The target was a bacterial EF-hand domain-containing protein, or possibly one domain of it. The site centred on a helical surface where acidic side chains lay beside alanine and methionine, and the binder was a nanobody.

Target sequence: MGELPDDFADSLARILDPNDHEAAAEIIEAATMLDDVGLRRFMLLFAARVRDADGPVSAEELRTFLQQAARARR

Starting nanobody: EVQVVESGGGLVQPGGSLRLSCAASGFTLGLSKRGIGWYRQAPGNQHERVAIIGAYGATQYPDSVKGRFTISRDNAKNTGYLQMNSLKSEDTAVYYCATGEFEDYPFEFDYWGQGTQVTVSS

The predicted pose of the binder on its target:
Amino acid sequence: MGELPDDFADSLARILDPNDHEAAAEIIEAATMLDDVGLRRFMLLFAARVRDADGPVSAEELRTFLQQAARARR
Amino acid sequence: EVQVVESGGGLVQPGGSLRLSCAASGFTLGLSKRGIGWYRQAPGNQHERVAIIGAYGATQYPDSVKGRFTISRDNAKNTGYLQMNSLKSEDTAVYYCATGEFEDYPFEFDYWGQGTQVTVSS
């Protein structure tokens, strides 16, 4: 089980579409359940999307990242 | 009084199945904001996490049980379940249910049951 950065919840709150704010706890829970490989992949996808985003990120996008990360192989 | 109690253990042959239950009582909001975990300990070993389910339904399994064990929950009944299929002799252990709040540290379970024995033997 990997370790989420201490500031992940704050980062998520800043970039998540306001219409999806209720999904934040679900996304945090799913991210904490990833193994080390999956968490690294999720955080790379998340950071890239935050860096390149022109607007808020949807919960559905983040769920897609989580699904891809959960399937990651070592 | 806050407690969790395991049930459903027993003796089963290799290849068999068992379903364990974890009944919670005394929590002010039931299990609605808590994760449920199943751990096991064989004599002479440290305890091993075998399944976790979060309040929103995310799950985790170690490779040793992945594909064979399934954790689930029924919040209306304040109960968690562990379906154990394709059991092997190395699954023999005392199985413990635990619960904890995920917001602070999801791997810090603060309430533990007393355990139920699972024995897989011919």

Nothing was measured experimentally: all structures and binding effects were computational predictions. Residues are numbered sequentially along each chain, not by an antibody scheme.

At the start, the nanobody's CDR2 loop made most of the contacts. The backbone of A55, Y56, G57 and A58 hydrogen-bonded to target E29, while binder I52, A58 and the CDR3 residue F102 gathered around target M33. Each trial altered the incumbent, the best design up to that point, and was judged against it.

## Trial 1: position 52

The substitution was I to Y at position 52, where the isoleucine rested against target M33. Predicted binding was greatly reduced, and the starting design remained the incumbent. The variant could not be placed reliably on the target. A tyrosine ring was probably too large for the space beside the methionine.

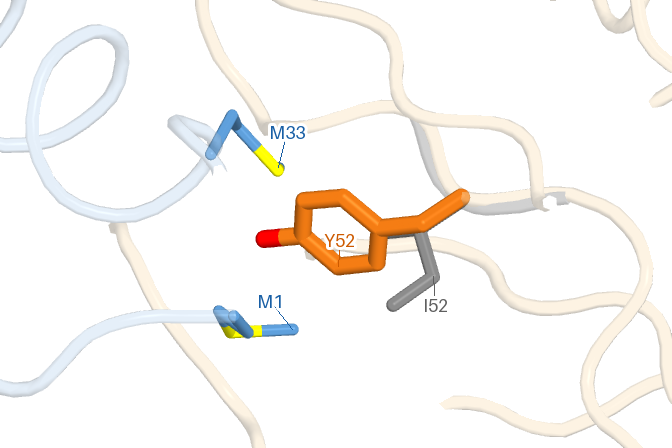
I to Y at position 52, overlaid on the incumbent's pose, with the old side chain gray, the new one orange, and target M1 and M33 blue. Dashes in these pictures mark polar contacts in a single prediction; the text goes by what most predictions agree on, which may be fewer bonds.

## Trial 2: positions 56 and 101

Y to T at position 56 was paired with E to R at position 101. The tyrosine lay across target A25, E26 and E29, whereas the CDR3 glutamate had no persistent contact. The predicted effect was negative, and neither change was kept. No dependable binding geometry emerged. Loss of the ring's packing was a plausible cause, though this trial alone could not separate the substitutions.

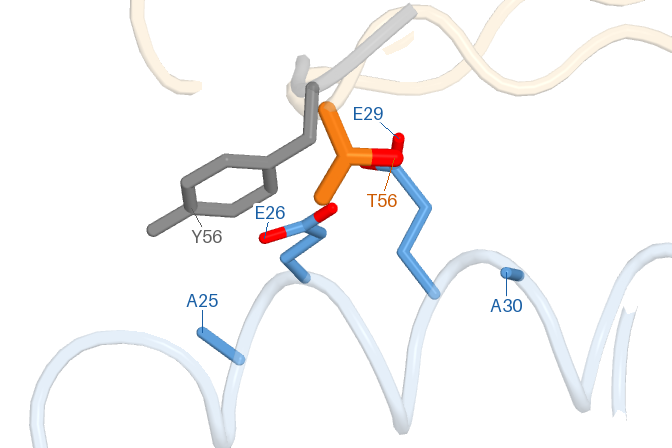
Y to T at position 56, overlaid on the incumbent's pose beside target A25, E26, E29 and A30.

## Trial 3: position 102

F to L at position 102 replaced a ring that touched target E29 and M33. Predicted binding was essentially unchanged, so the incumbent stayed. The leucine made no lasting contact with the target, which suggested that the ring's contacts contributed little in this design.

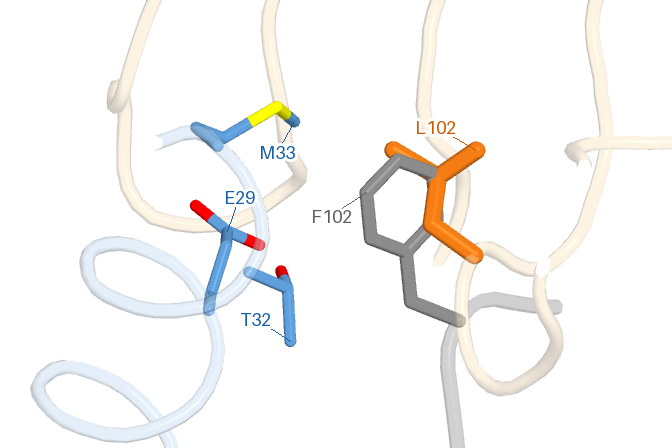
F to L at position 102, with target E29, T32 and M33.

## Trial 4: positions 56 and 57

Y to T at position 56 was combined with G to T at position 57. Both original residues hydrogen-bonded to target E29 through their backbone, and the tyrosine also covered A25 and E26. By the model, the variant was much less likely to bind, and it was set aside.

Its placement was uncertain. The loss exceeded that of trial 2, hinting at an added cost at position 57. Glycine allows tight turns that a branched residue such as threonine resists.

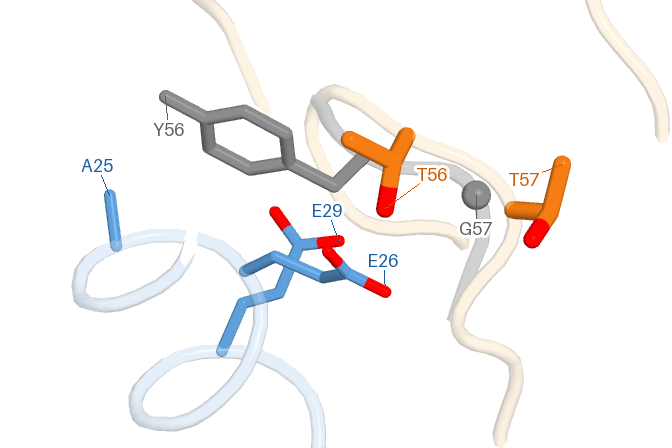
Y to T at position 56 and G to T at position 57, superimposed on the incumbent's pose near target A25, E26 and E29.

## Trial 5: positions 53 and 58

This trial joined I to W at position 53 with A to V at position 58. The isoleucine only grazed target M33, while the alanine sat against E29 and M33 and made a backbone hydrogen bond to E29. The predicted effect was strongly negative, and the pair was dropped. No clear complex was obtained. Both substitutions added bulk, and either might have distorted CDR2.

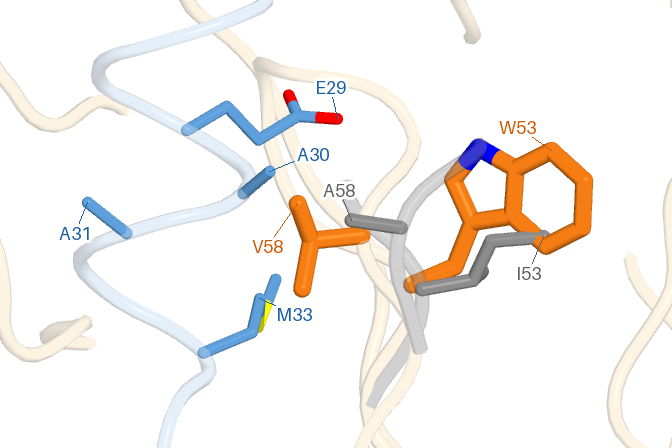
I to W at position 53 and A to V at position 58, overlaid on the incumbent's pose with target E29, A30, A31 and M33.

## Trial 6: position 56

Y to T at position 56 was made alone, removing the ring from target A25, E26 and E29. The variant was predicted to bind more weakly and was not retained. It had no reliable pose, but threonine was probably too short to cover the same stretch of helix. This substitution was enough to account for a loss like that in trial 2.

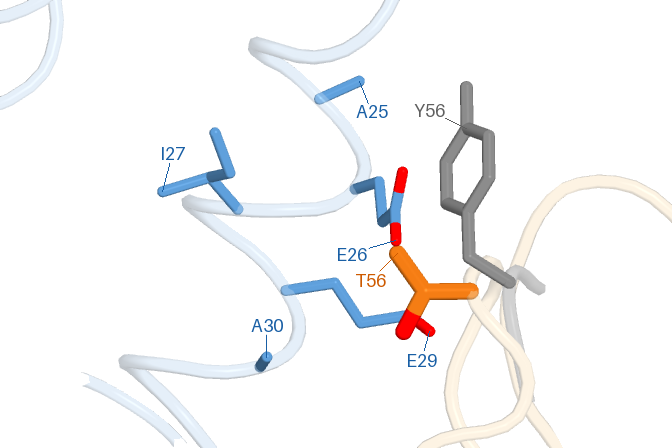
Y to T at position 56, set on the incumbent's pose against target A25, E26, I27, E29 and A30.

## Trial 7: position 102

F to N at position 102 put a small amide in place of the ring that met target E29 and M33. Predicted binding was reduced, and phenylalanine stayed. The new contacts could not be established. Since leucine had been tolerated, the position appeared to prefer hydrophobic bulk, perhaps to support the loop, without requiring an aromatic ring.

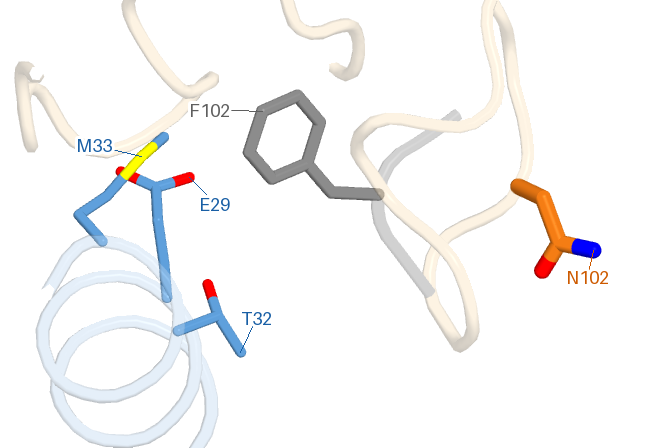
F to N at position 102, overlaid on the incumbent's pose near target E29, T32 and M33.

## Trial 8: position 54

G to N at position 54 added a side chain where glycine had only brushed target E29 and M33. The variant was predicted to bind far more weakly and was discarded. No convincing pose was found. The glycine immediately preceded the segment that held target E29, so a side chain may have crowded that segment or altered its turn.

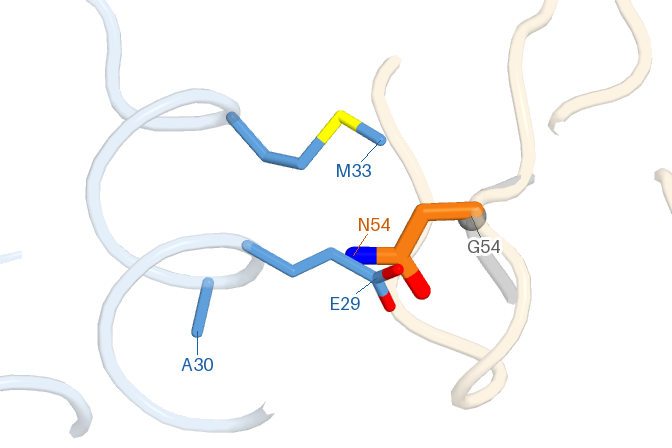
G to N at position 54, superimposed on the incumbent's pose with target E29, A30 and M33.

## Trial 9: position 53

I to Y at position 53 changed a residue in only marginal contact with target M33. Predicted binding was sharply reduced, leaving the incumbent in place. The variant had no dependable pose, and direct contacts did not explain the loss. Together with the tryptophan variant of trial 5, it suggested that large rings here disturbed the loop's own packing.

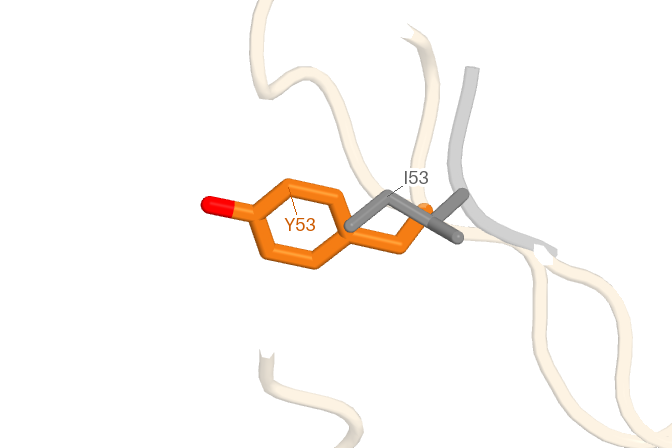
I to Y at position 53, with no target residue near enough to be drawn.

## Trial 10: positions 60 and 107

Q to N at position 60 accompanied F to Y at position 107. The glutamine touched target M1 and hydrogen-bonded to the backbone of M33, while the CDR3 phenylalanine had no regular partner on the target. Predicted binding was improved, and this variant became the incumbent.

Binder N60 preserved both interactions and also packed against target M33. Binder Y107 hydrogen-bonded to target E29 and leaned on M33, and binder R49 gained contact with target M1. The added hydroxyl offered a likely explanation, as a good donor for a carboxylate, but neither substitution was tested alone.

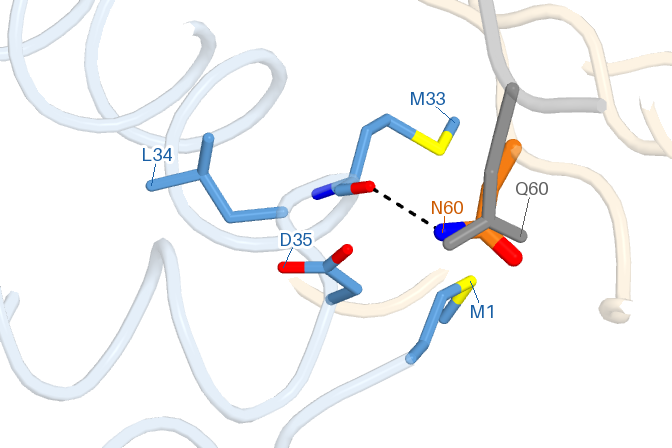
Q to N at position 60, with target M1, M33, L34 and D35.

## Trial 11: positions 58 and 59

The new incumbent received A to V at position 58 and T to S at position 59. The alanine fitted against target E29 and M33, its backbone bonded to E29, while the threonine scarcely reached M33. The predicted effect was strongly negative, and both changes were dropped. The complex was poorly defined. Valine at position 58 was shared with trial 5, making crowding there a reasonable but unproven cause.

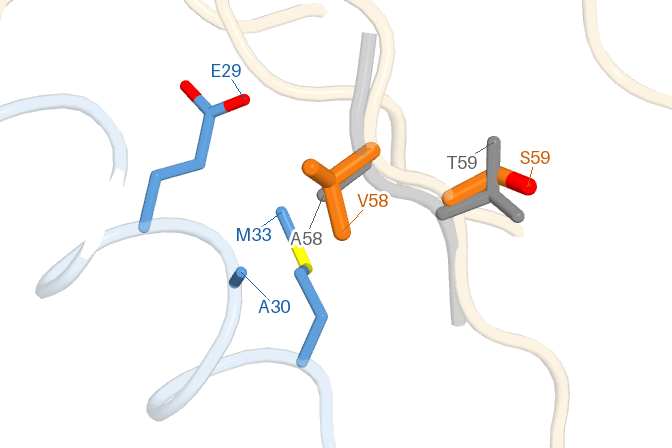
A to V at position 58 and T to S at position 59, overlaid on the incumbent's pose beside target E29, A30 and M33.

## Trial 12: positions 56 and 59

Y to K at position 56 was made with T to I at position 59. The tyrosine spanned target A25, E26 and E29, and the threonine lay at the fringe of M33. The model rated the variant far less likely to bind, so the incumbent stood. No reliable arrangement emerged. Any attraction between lysine and the target's glutamates apparently failed to offset the missing ring, the change at position 59, or both.

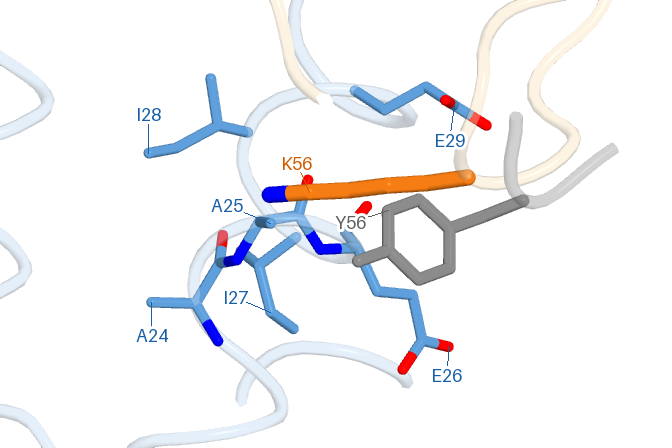
Y to K at position 56, set on the incumbent's pose along target A24 to E29.

## Trial 13: position 106

P to E at position 106 replaced a CDR3 proline that lightly touched target T32. Predicted binding was greatly improved, and the substitution was carried forward in a new incumbent.

The glutamate itself made no stable contact with the target. Elsewhere, binder Y105 gained a hydrogen bond to the backbone of target D6, binder A58 reached target A30, and binder F102 gained contact with target T32 while losing one with A25. The benefit therefore seemed indirect: removing proline's backbone constraint may have let CDR3 settle more favorably.

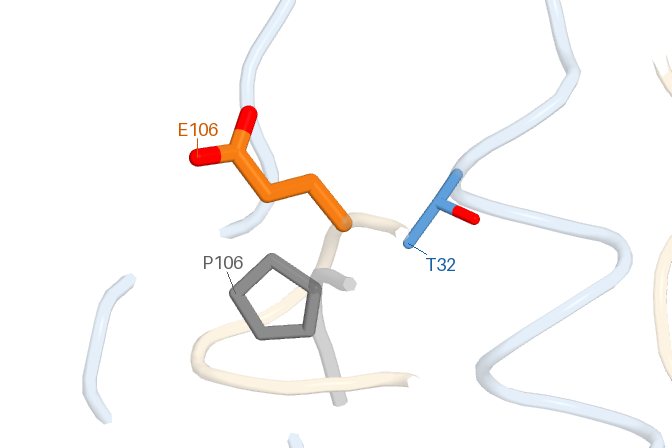
P to E at position 106, with target T32.

## Trial 14: position 54

G to H at position 54 introduced a ring where glycine made glancing contact with target E29 and M33. Predicted binding was greatly reduced, and glycine was retained. The variant could not be positioned with confidence. As with asparagine, the likely difficulty was a lack of room, or a backbone shape suited to glycine.

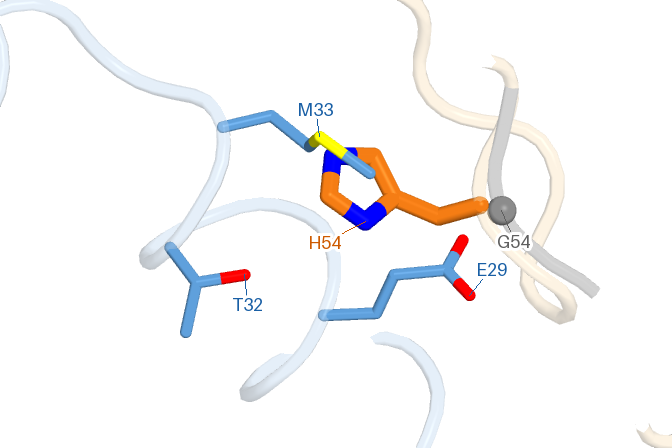
G to H at position 54, overlaid on the incumbent's pose near target E29, T32 and M33.

## Trial 15: position 56

Y to R at position 56 put a long cationic side chain where the ring met target A25, E26 and E29. The variant was predicted to bind much more weakly and was not kept.

The arginine touched the same residues and preserved the backbone hydrogen bond, but binder F102 and Y107 both lost their packing against target E29. A flexible chain may have supported the surrounding interface less well than a flat ring, despite its complementary charge.

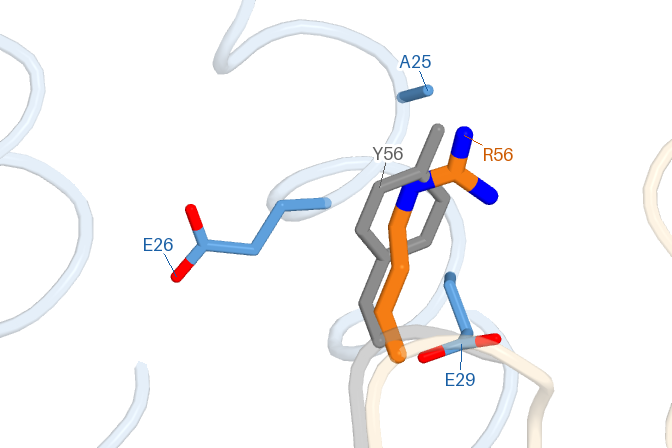
Y to R at position 56, with target A25, E26 and E29.

## Trial 16: position 56

Y to N at position 56 exchanged the ring lying on target A25, E26 and E29 for a short amide. The predicted effect was strongly negative, and tyrosine stayed. No trustworthy pose resulted. Like threonine, asparagine probably offered too little surface to the helix.

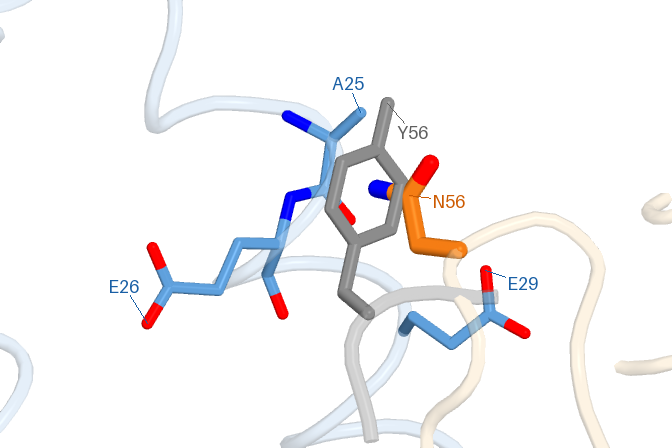
Y to N at position 56, with target A25, E26 and E29.

## The resulting design

The best design overall came from trial 13 and carried Q to N at position 60, P to E at position 106 and F to Y at position 107. It was predicted to bind much more tightly than the start, with moderate confidence in the modelled interface.

Final nanobody: EVQVVESGGGLVQPGGSLRLSCAASGFTLGLSKRGIGWYRQAPGNQHERVAIIGAYGATNYPDSVKGRFTISRDNAKNTGYLQMNSLKSEDTAVYYCATGEFEDYEYEFDYWGQGTQVTVSS

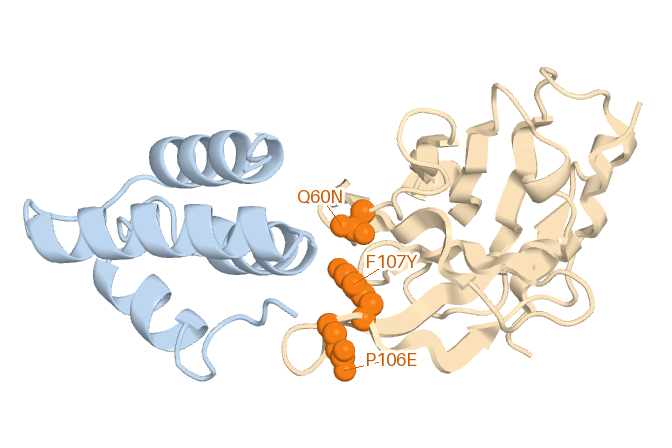
The whole final complex, with the target pale blue, the binder pale orange, and side chains that differ from the start as orange spheres.

The predictions favored a binder built around target E29 and M33. The glutamate took hydrogen bonds from the backbone of binder residues 55 to 58 and from Y107, while binder I52, A58, N60 and Y107 surrounded the methionine. In CDR2, the preferred pattern was isoleucine at 52 and 53, glycine at 54 and tyrosine at 56. Glycine at 57 and alanine at 58 were also favored, on the evidence of paired substitutions only.

In CDR3, the predictions favored a hydrophobic residue at 102, glutamate over proline at 106, and tyrosine at 107 in combination with CDR2's N60. Binder Y105 extended the final interface over target L4, D6, A9 and I28, hydrogen-bonding to the backbone of D6 and A9. The changes to avoid, by the model, were large rings at 52 or 53, added bulk at the small CDR2 residues, a small polar residue at 102, and trading the ring at 56 for a short polar side chain or a positive charge, even beside an acidic surface.